Researcher: The target is a phage tail assembly protein from Eubacteriales.

Target sequence: MEEKRTEKQETAVQEEAAPKRKNDWKVIRLSKAVMHMGNPVRELDLTGLDSLTLDDMTELYNLYEELGGTGTIMQESSLLFAKLVTQRLTGLTMETLGQIPAKDAVKLKNRLYRFFYMSV

Starting binder: GLKKLKEFFKQLSEEELQKVLDAFFDVVDNKSDSQMHLLAGAMLYGTLEGIKAMKEGFLQAAEQRKNSKDKKLVELLKQSAEALEKEIKEQQ

A model of the two together, with the target as the first chain:
């Protein structure tokens, strides 16, 4: 348990201006649990955003269109696209993600929008 | 676009900047789609209406924390809004 002696190594370099906590805001606490295969899920871990590739994005856009999403601007701000990204990153089913409270879904969409468009 | 804000951010330690950004983005979590598009306009194109929306976000973050014991953070959030106000006046 002693690896926690320091998080202040980020004090010295330009990544100090870049948040060391990018991954913290990529973990979304749900306002209430949703059930996945009989187990409660209380958070969505989107830290895998940093590992998305061009091929991943191509596949996500194709699936978005196949499910009736419009191909218009800023698909990353769409609730359907947010659901698809979350499914890919968490392995939760579309049925489970459909149970997310509406306020949490807006939050999820806005954090994905932050990742793709706001550089912070 | 965001020249005044970026100049102010350069004066902050990494920890201070991180706290300011976290507080701002806590407000962003609940913005409508139209408000998110306005904010993106500020970030990508420096639009005047986007900069105004961003200033309001920093003021809202400061208001949410008006009773916080972290009085420095509240001051920094207000100073971020002031930097954006200077930007707004230069574009008018």
């Amino acid at each position: 348990m002693e690896e926690k002696r320091t998080e202040k190594q980020e004090t010295a370099v330009q990544e100090e201006a870049a948040p060391k906590r990018k991954n913290d805001w990529k973990v979304i606490r749900l306002s209430k649990a949703v059930m996945h295969m009989g187990n409660p899920v209380r958070e969505l871990d989107l830290t895998g955003l940093d590992s998305l590739t061009l091929d991943d994005m191509t596949e996500l856009y194709n699936l978005y269109e196949e499910l009736g999403g419009t191909g218009t601007i800023m698909q990353e701000s769409s609730l359907l696209f947010a659901k698809l990204v979350t499914q890919r990153l968490t392995g939760l089913t579309m049925e489970t993600l459909g149970q997310i409270p509406a306020k949490d879904a807006v939050k999820l969409k806005n954090r994905l929008y932050r990742f793709f468009y706001m550089s912070v | 676009g965001l020249k005044k804000l970026k100049e102010f951010f350069k004066q902050l330690s990494e920890e201070e900047l991180q706290k300011v950004l976290d507080a701002f983005f806590d407000v962003v979590d609940n913005k409508s789609d139209s408000q998110m598009h306005l904010l993106a306009g500020a970030m990508l194109y420096g639009t005047l209406e986007g900069i105004k929306a961003m200033k309001e976000g920093f003021l809202q973050a400061a208001e949410q924390r008006k009773n916080s014991k972290d009085k420095k953070l509240v001051e920094l959030l207000k100073q971020s809004a002031e930097a954006l106000e200077k930007e707004i006046k230069e574009q008018q």

Modeller: All structures and outcomes here are computed predictions, untested by experiment.

Researcher: What does E14D do in the binder's second helix?

Modeller: Predicted binding is essentially unchanged, so the starting design remains the parent. The binder shifts position, but neither glutamate nor the shorter aspartate keeps a steady contact with the target.

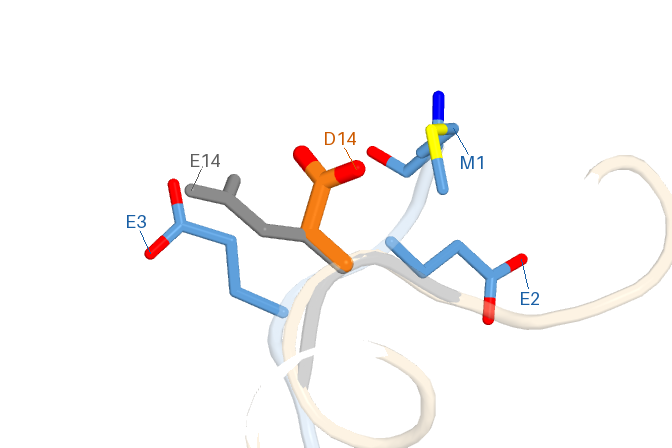
E14D with target M1, E2 and E3, showing the old side chain in gray, the new one in orange and target residues in blue. These views use one predicted model apiece and draw its polar contacts as dashes; the discussion ignores those that don't recur across predictions.

Researcher: And K31M, in the loop after that helix?

Modeller: The calculation favors it, and this mutant becomes the parent. Both residues hydrogen-bond to target N110 through their backbone, so the side chain can change without sacrificing that bond. The pose moves and binder F25 loses its packing against target M118, but these contacts don't explain the gain.

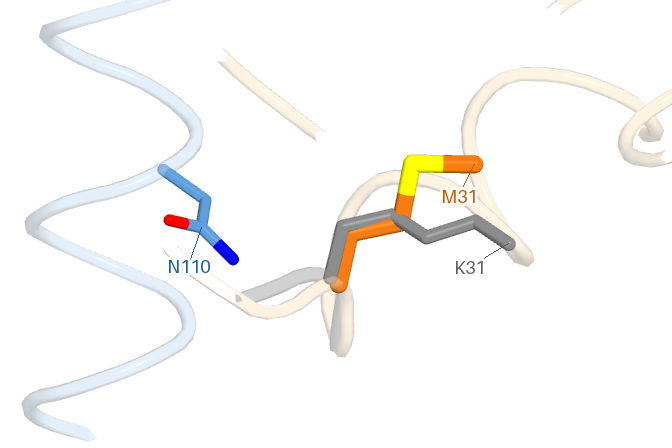
K31M beside target N110.

Researcher: How does the combination Q18K/M31K/E87I fare?

Modeller: Predicted binding is weaker, and the parent stays. Binder K18 only grazes target N23, position 87 has no lasting target contact either way, and K31 keeps the backbone bond to target N110. Undoing K31M is the likely cost, though the other mutations may contribute.

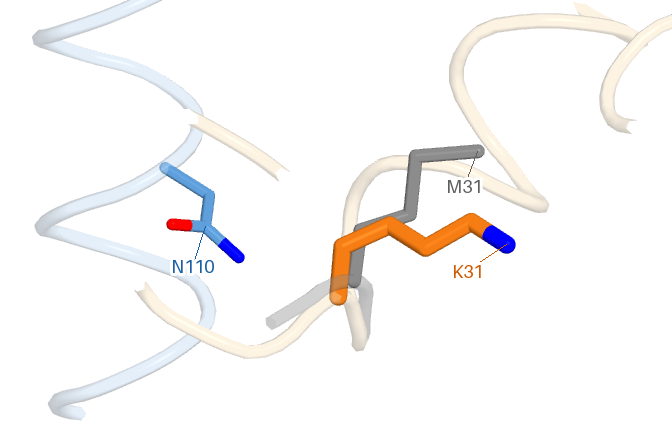
M31K beside target N110.

Researcher: What about N67D?

Modeller: It makes little predicted difference and isn't kept. This binder loop position gains a negative charge, but engages the target neither before nor after.

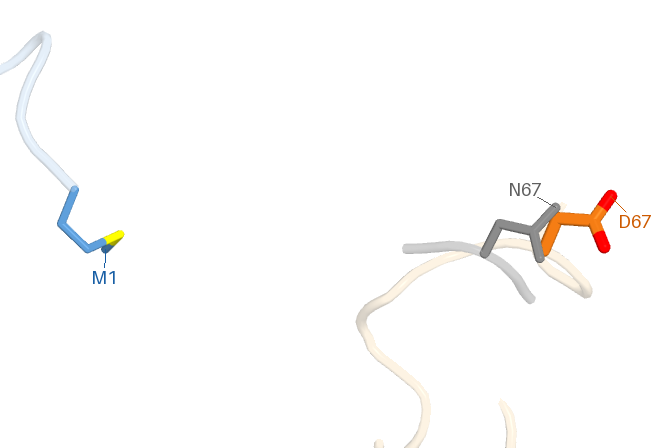
N67D with target M1.

Researcher: What happens with D29L, in the second helix?

Modeller: It is predicted to impair binding severely and is dropped. Binder D29 rests against target K107, forms a salt bridge with target R111 and bonds through its backbone to target N110. With leucine, the binder has no reliable placement. An acidic side chain probably matters here because it complements a positively charged patch.

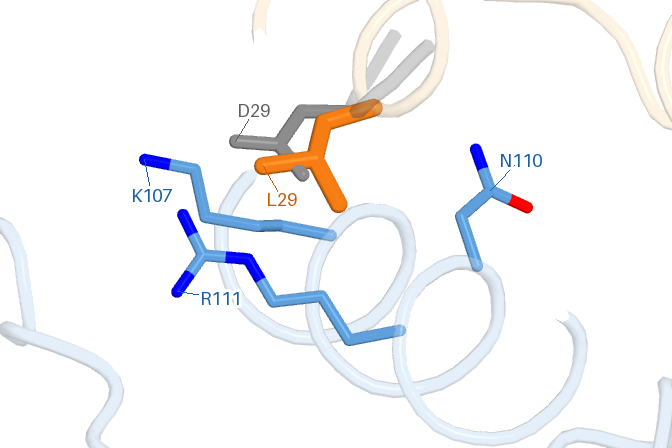
D29L with target K107, N110 and R111.

Researcher: And M43L, in the third helix?

Modeller: The calculation is indifferent, so methionine stays. Although the pose changes, leucine lies against target M118 as methionine does, suggesting that these similarly sized hydrophobic residues do the same job.

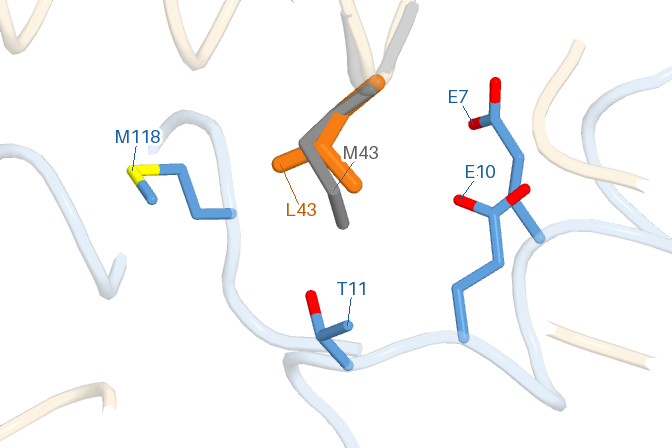
M43L with target E7, E10, T11 and M118.

Researcher: In the same helix, what does M36T do?

Modeller: It is disfavored by the calculation and set aside. Binder M36 spans target N110, Y113 and M118, whereas threonine reaches only Y113. The binder also shifts, and its H37 loses contact with target M74. A short, branched, polar side chain seems unable to cover the surface that flexible methionine does.

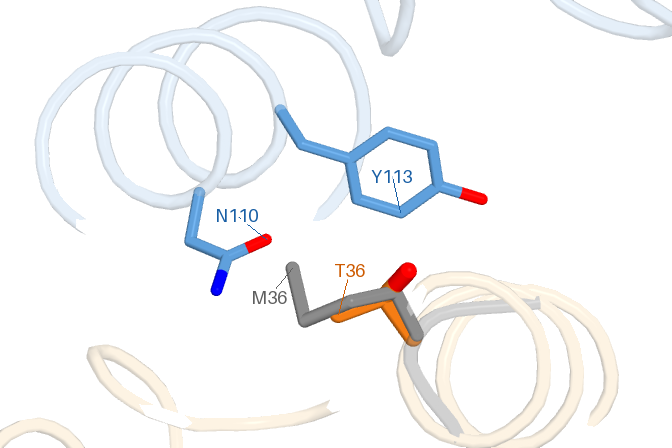
M36T with target N110 and Y113.

Researcher: How about M43F?

Modeller: Predicted binding is stronger, making this the new parent. Phenylalanine keeps the contact with target M118 and also reaches target V120. Its broad ring plausibly covers this hydrophobic patch better than methionine or leucine.

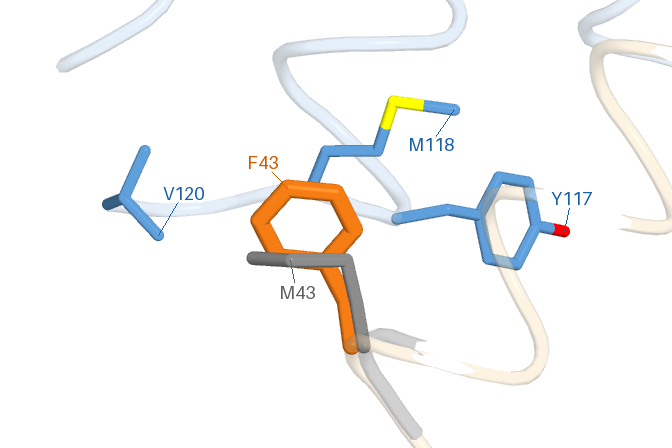
M43F with target Y117, M118 and V120.

Researcher: What comes of F25W, in the second helix?

Modeller: It is predicted to improve binding and is carried forward. In the parent, F25 leans on target R114. Tryptophan holds that contact and adds target M118, probably because its larger ring system can span the arginine's hydrocarbon stem and the nearby methionine.

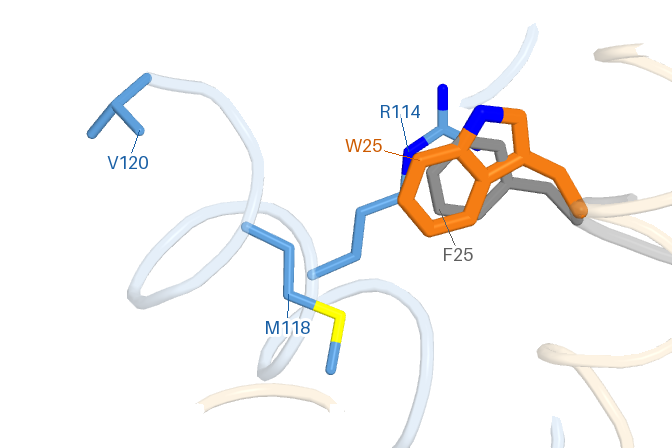
F25W with target R114, M118 and V120.

Researcher: And S32N, in the loop between those helices?

Modeller: Predicted binding stays about level, so serine remains. The pose shifts, but neither small polar residue finds a steady partner on the target.

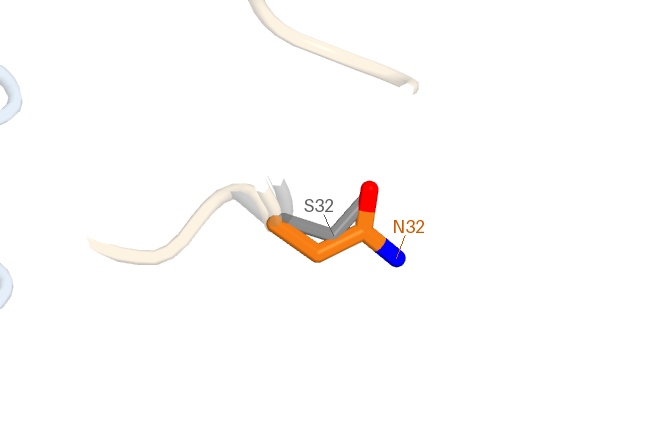
S32N, with no target residue near enough to be drawn.

Researcher: What does Q18K do on its own?

Modeller: The calculation shows no clear preference, and the parent is retained. Q18, in the binder's second helix, only brushes target R21. In a shifted pose, lysine rests against target N23 and hydrogen-bonds to it. That new bond may simply replace equally good ones to water.

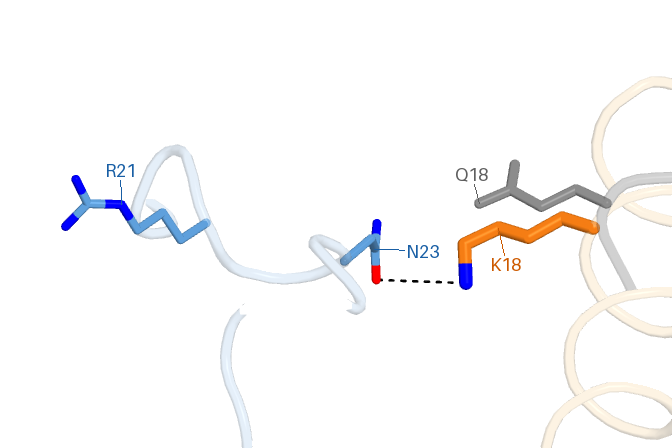
Q18K with target R21 and N23.

Researcher: How does M36W fare?

Modeller: Predicted binding is far weaker, so methionine stays. The parent's M36 fits against target N110, Y113 and M118, while the mutant cannot be placed with confidence. Tryptophan may be too bulky and rigid. Taken with the threonine result, this suggests a site that is selective about size and shape.

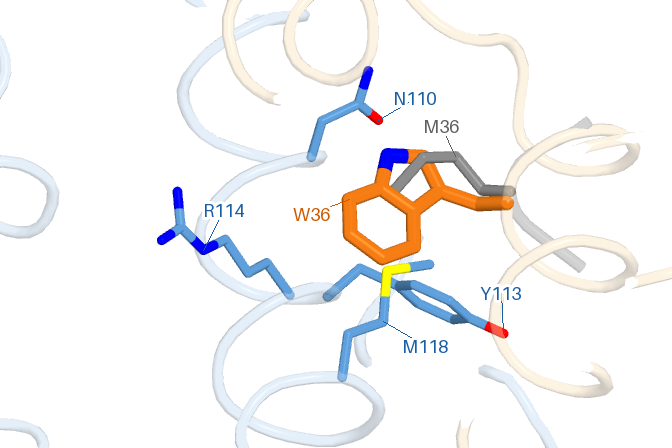
M36W with target N110, Y113, R114 and M118.

Researcher: What about D29T?

Modeller: The calculation strongly disfavors it, and it is discarded. No dependable pose emerges, so its contacts are unknown. Threonine can hydrogen-bond, but like leucine it cannot replace aspartate's salt bridge to target R111. Polarity alone appears insufficient.

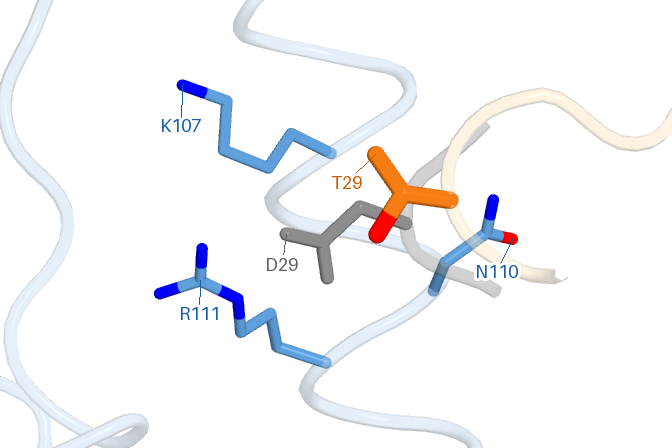
D29T with target K107, N110 and R111.

Researcher: And F43M, now that the binder carries W25?

Modeller: It is predicted to impair binding, so phenylalanine is kept. Both residues contact target M118, and the pose shifts. In this parent F43 no longer has a steady contact with target V120, so that contact cannot be the whole explanation. The ring may simply fit target M118 better.

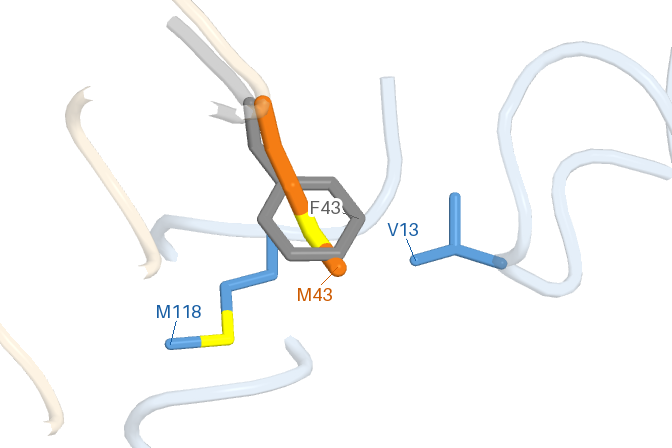
F43M with target V13 and M118.

Researcher: What does D33N/L38A/L44Q do to the third helix's hold on the target?

Modeller: Predicted binding is stronger, and the parent takes all three mutations. Binder D33 has a salt bridge to target K109, while N33 hydrogen-bonds to both K109 and the backbone of target S77. As the pose adjusts, binder H37 gains packing and a hydrogen bond with S77 too. Binder position 38 makes no steady target contact, and 44 only skims target Y117, before and after. Asparagine's amide can both donate and accept hydrogen bonds, which may suit this spot, but no mutant separates the three effects.

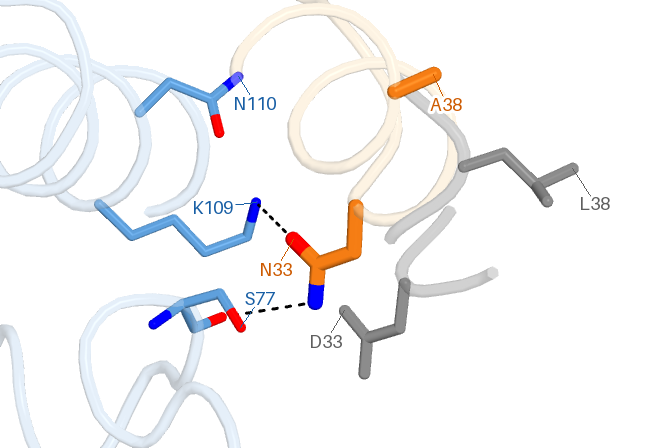
D33N/L38A with target S77, K109 and N110.

Researcher: What happens with D29S/N30L/M36Y?

Modeller: This mutant is heavily disfavored by the calculation and isn't adopted. It has no trustworthy pose. Serine removes the charge that pairs with target R111, leucine replaces an asparagine in light contact with target N110, and tyrosine puts a rigid ring where methionine meets target N110, Y113 and M118. Earlier mutants cast suspicion on binder positions 29 and 36, but the blame can't be apportioned.

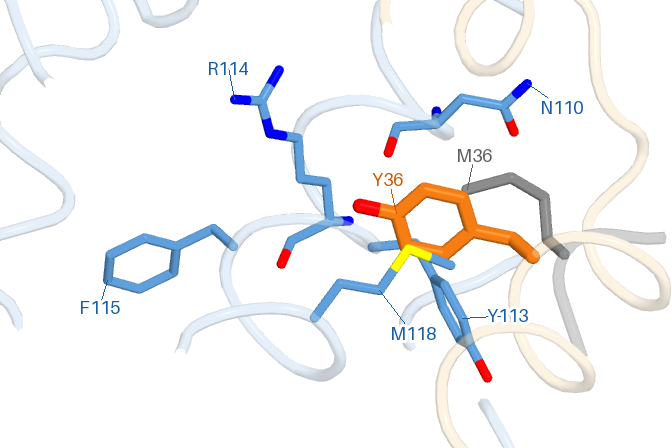
M36Y with target N110, Y113, R114, F115 and M118.

Researcher: Which design is best overall?

Modeller: The one carrying F25W/K31M/D33N/L38A/M43F/L44Q. Its predicted binding is far stronger than the starting design's, and its interface is modelled with confidence.

Final binder: GLKKLKEFFKQLSEEELQKVLDAFWDVVDNMSNSQMHALAGAFQYGTLEGIKAMKEGFLQAAEQRKNSKDKKLVELLKQSAEALEKEIKEQQ

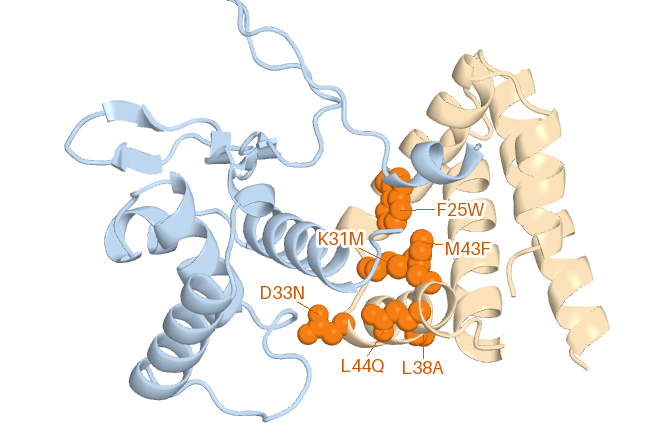
The whole final complex, with the target in pale blue, the binder in pale orange and side chains that differ from the start as orange spheres.

Researcher: So what does this target want from a binder?

Modeller: The predictions favor hydrophobic cover around target M118, with large aromatics at binder positions 25 and 43, here tryptophan and phenylalanine. At binder position 36 they prefer slender, flexible methionine, which reaches target N110, Y113 and M118. Binder L39 and A40 add packing against target M118 and Y113 respectively, though no mutant tests them.

Among polar contacts, they favor aspartate at binder position 29, paired with target R111, while the backbones of binder residues 28, 29 and 31 bond to target N110. Methionine is preferred to lysine at 31, for unclear reasons. Binder N33 and H37 engage target S77, with N33 also reaching target K109, but that arrangement is supported only as part of a combined change. Binder E14 forms a salt bridge to target K8 in the final model, with its value there untested.

The predictions argue against removing the binder's negative charge at 29, putting a short branched residue or a bulky ring at 36, or giving up the aromatic ring at 43.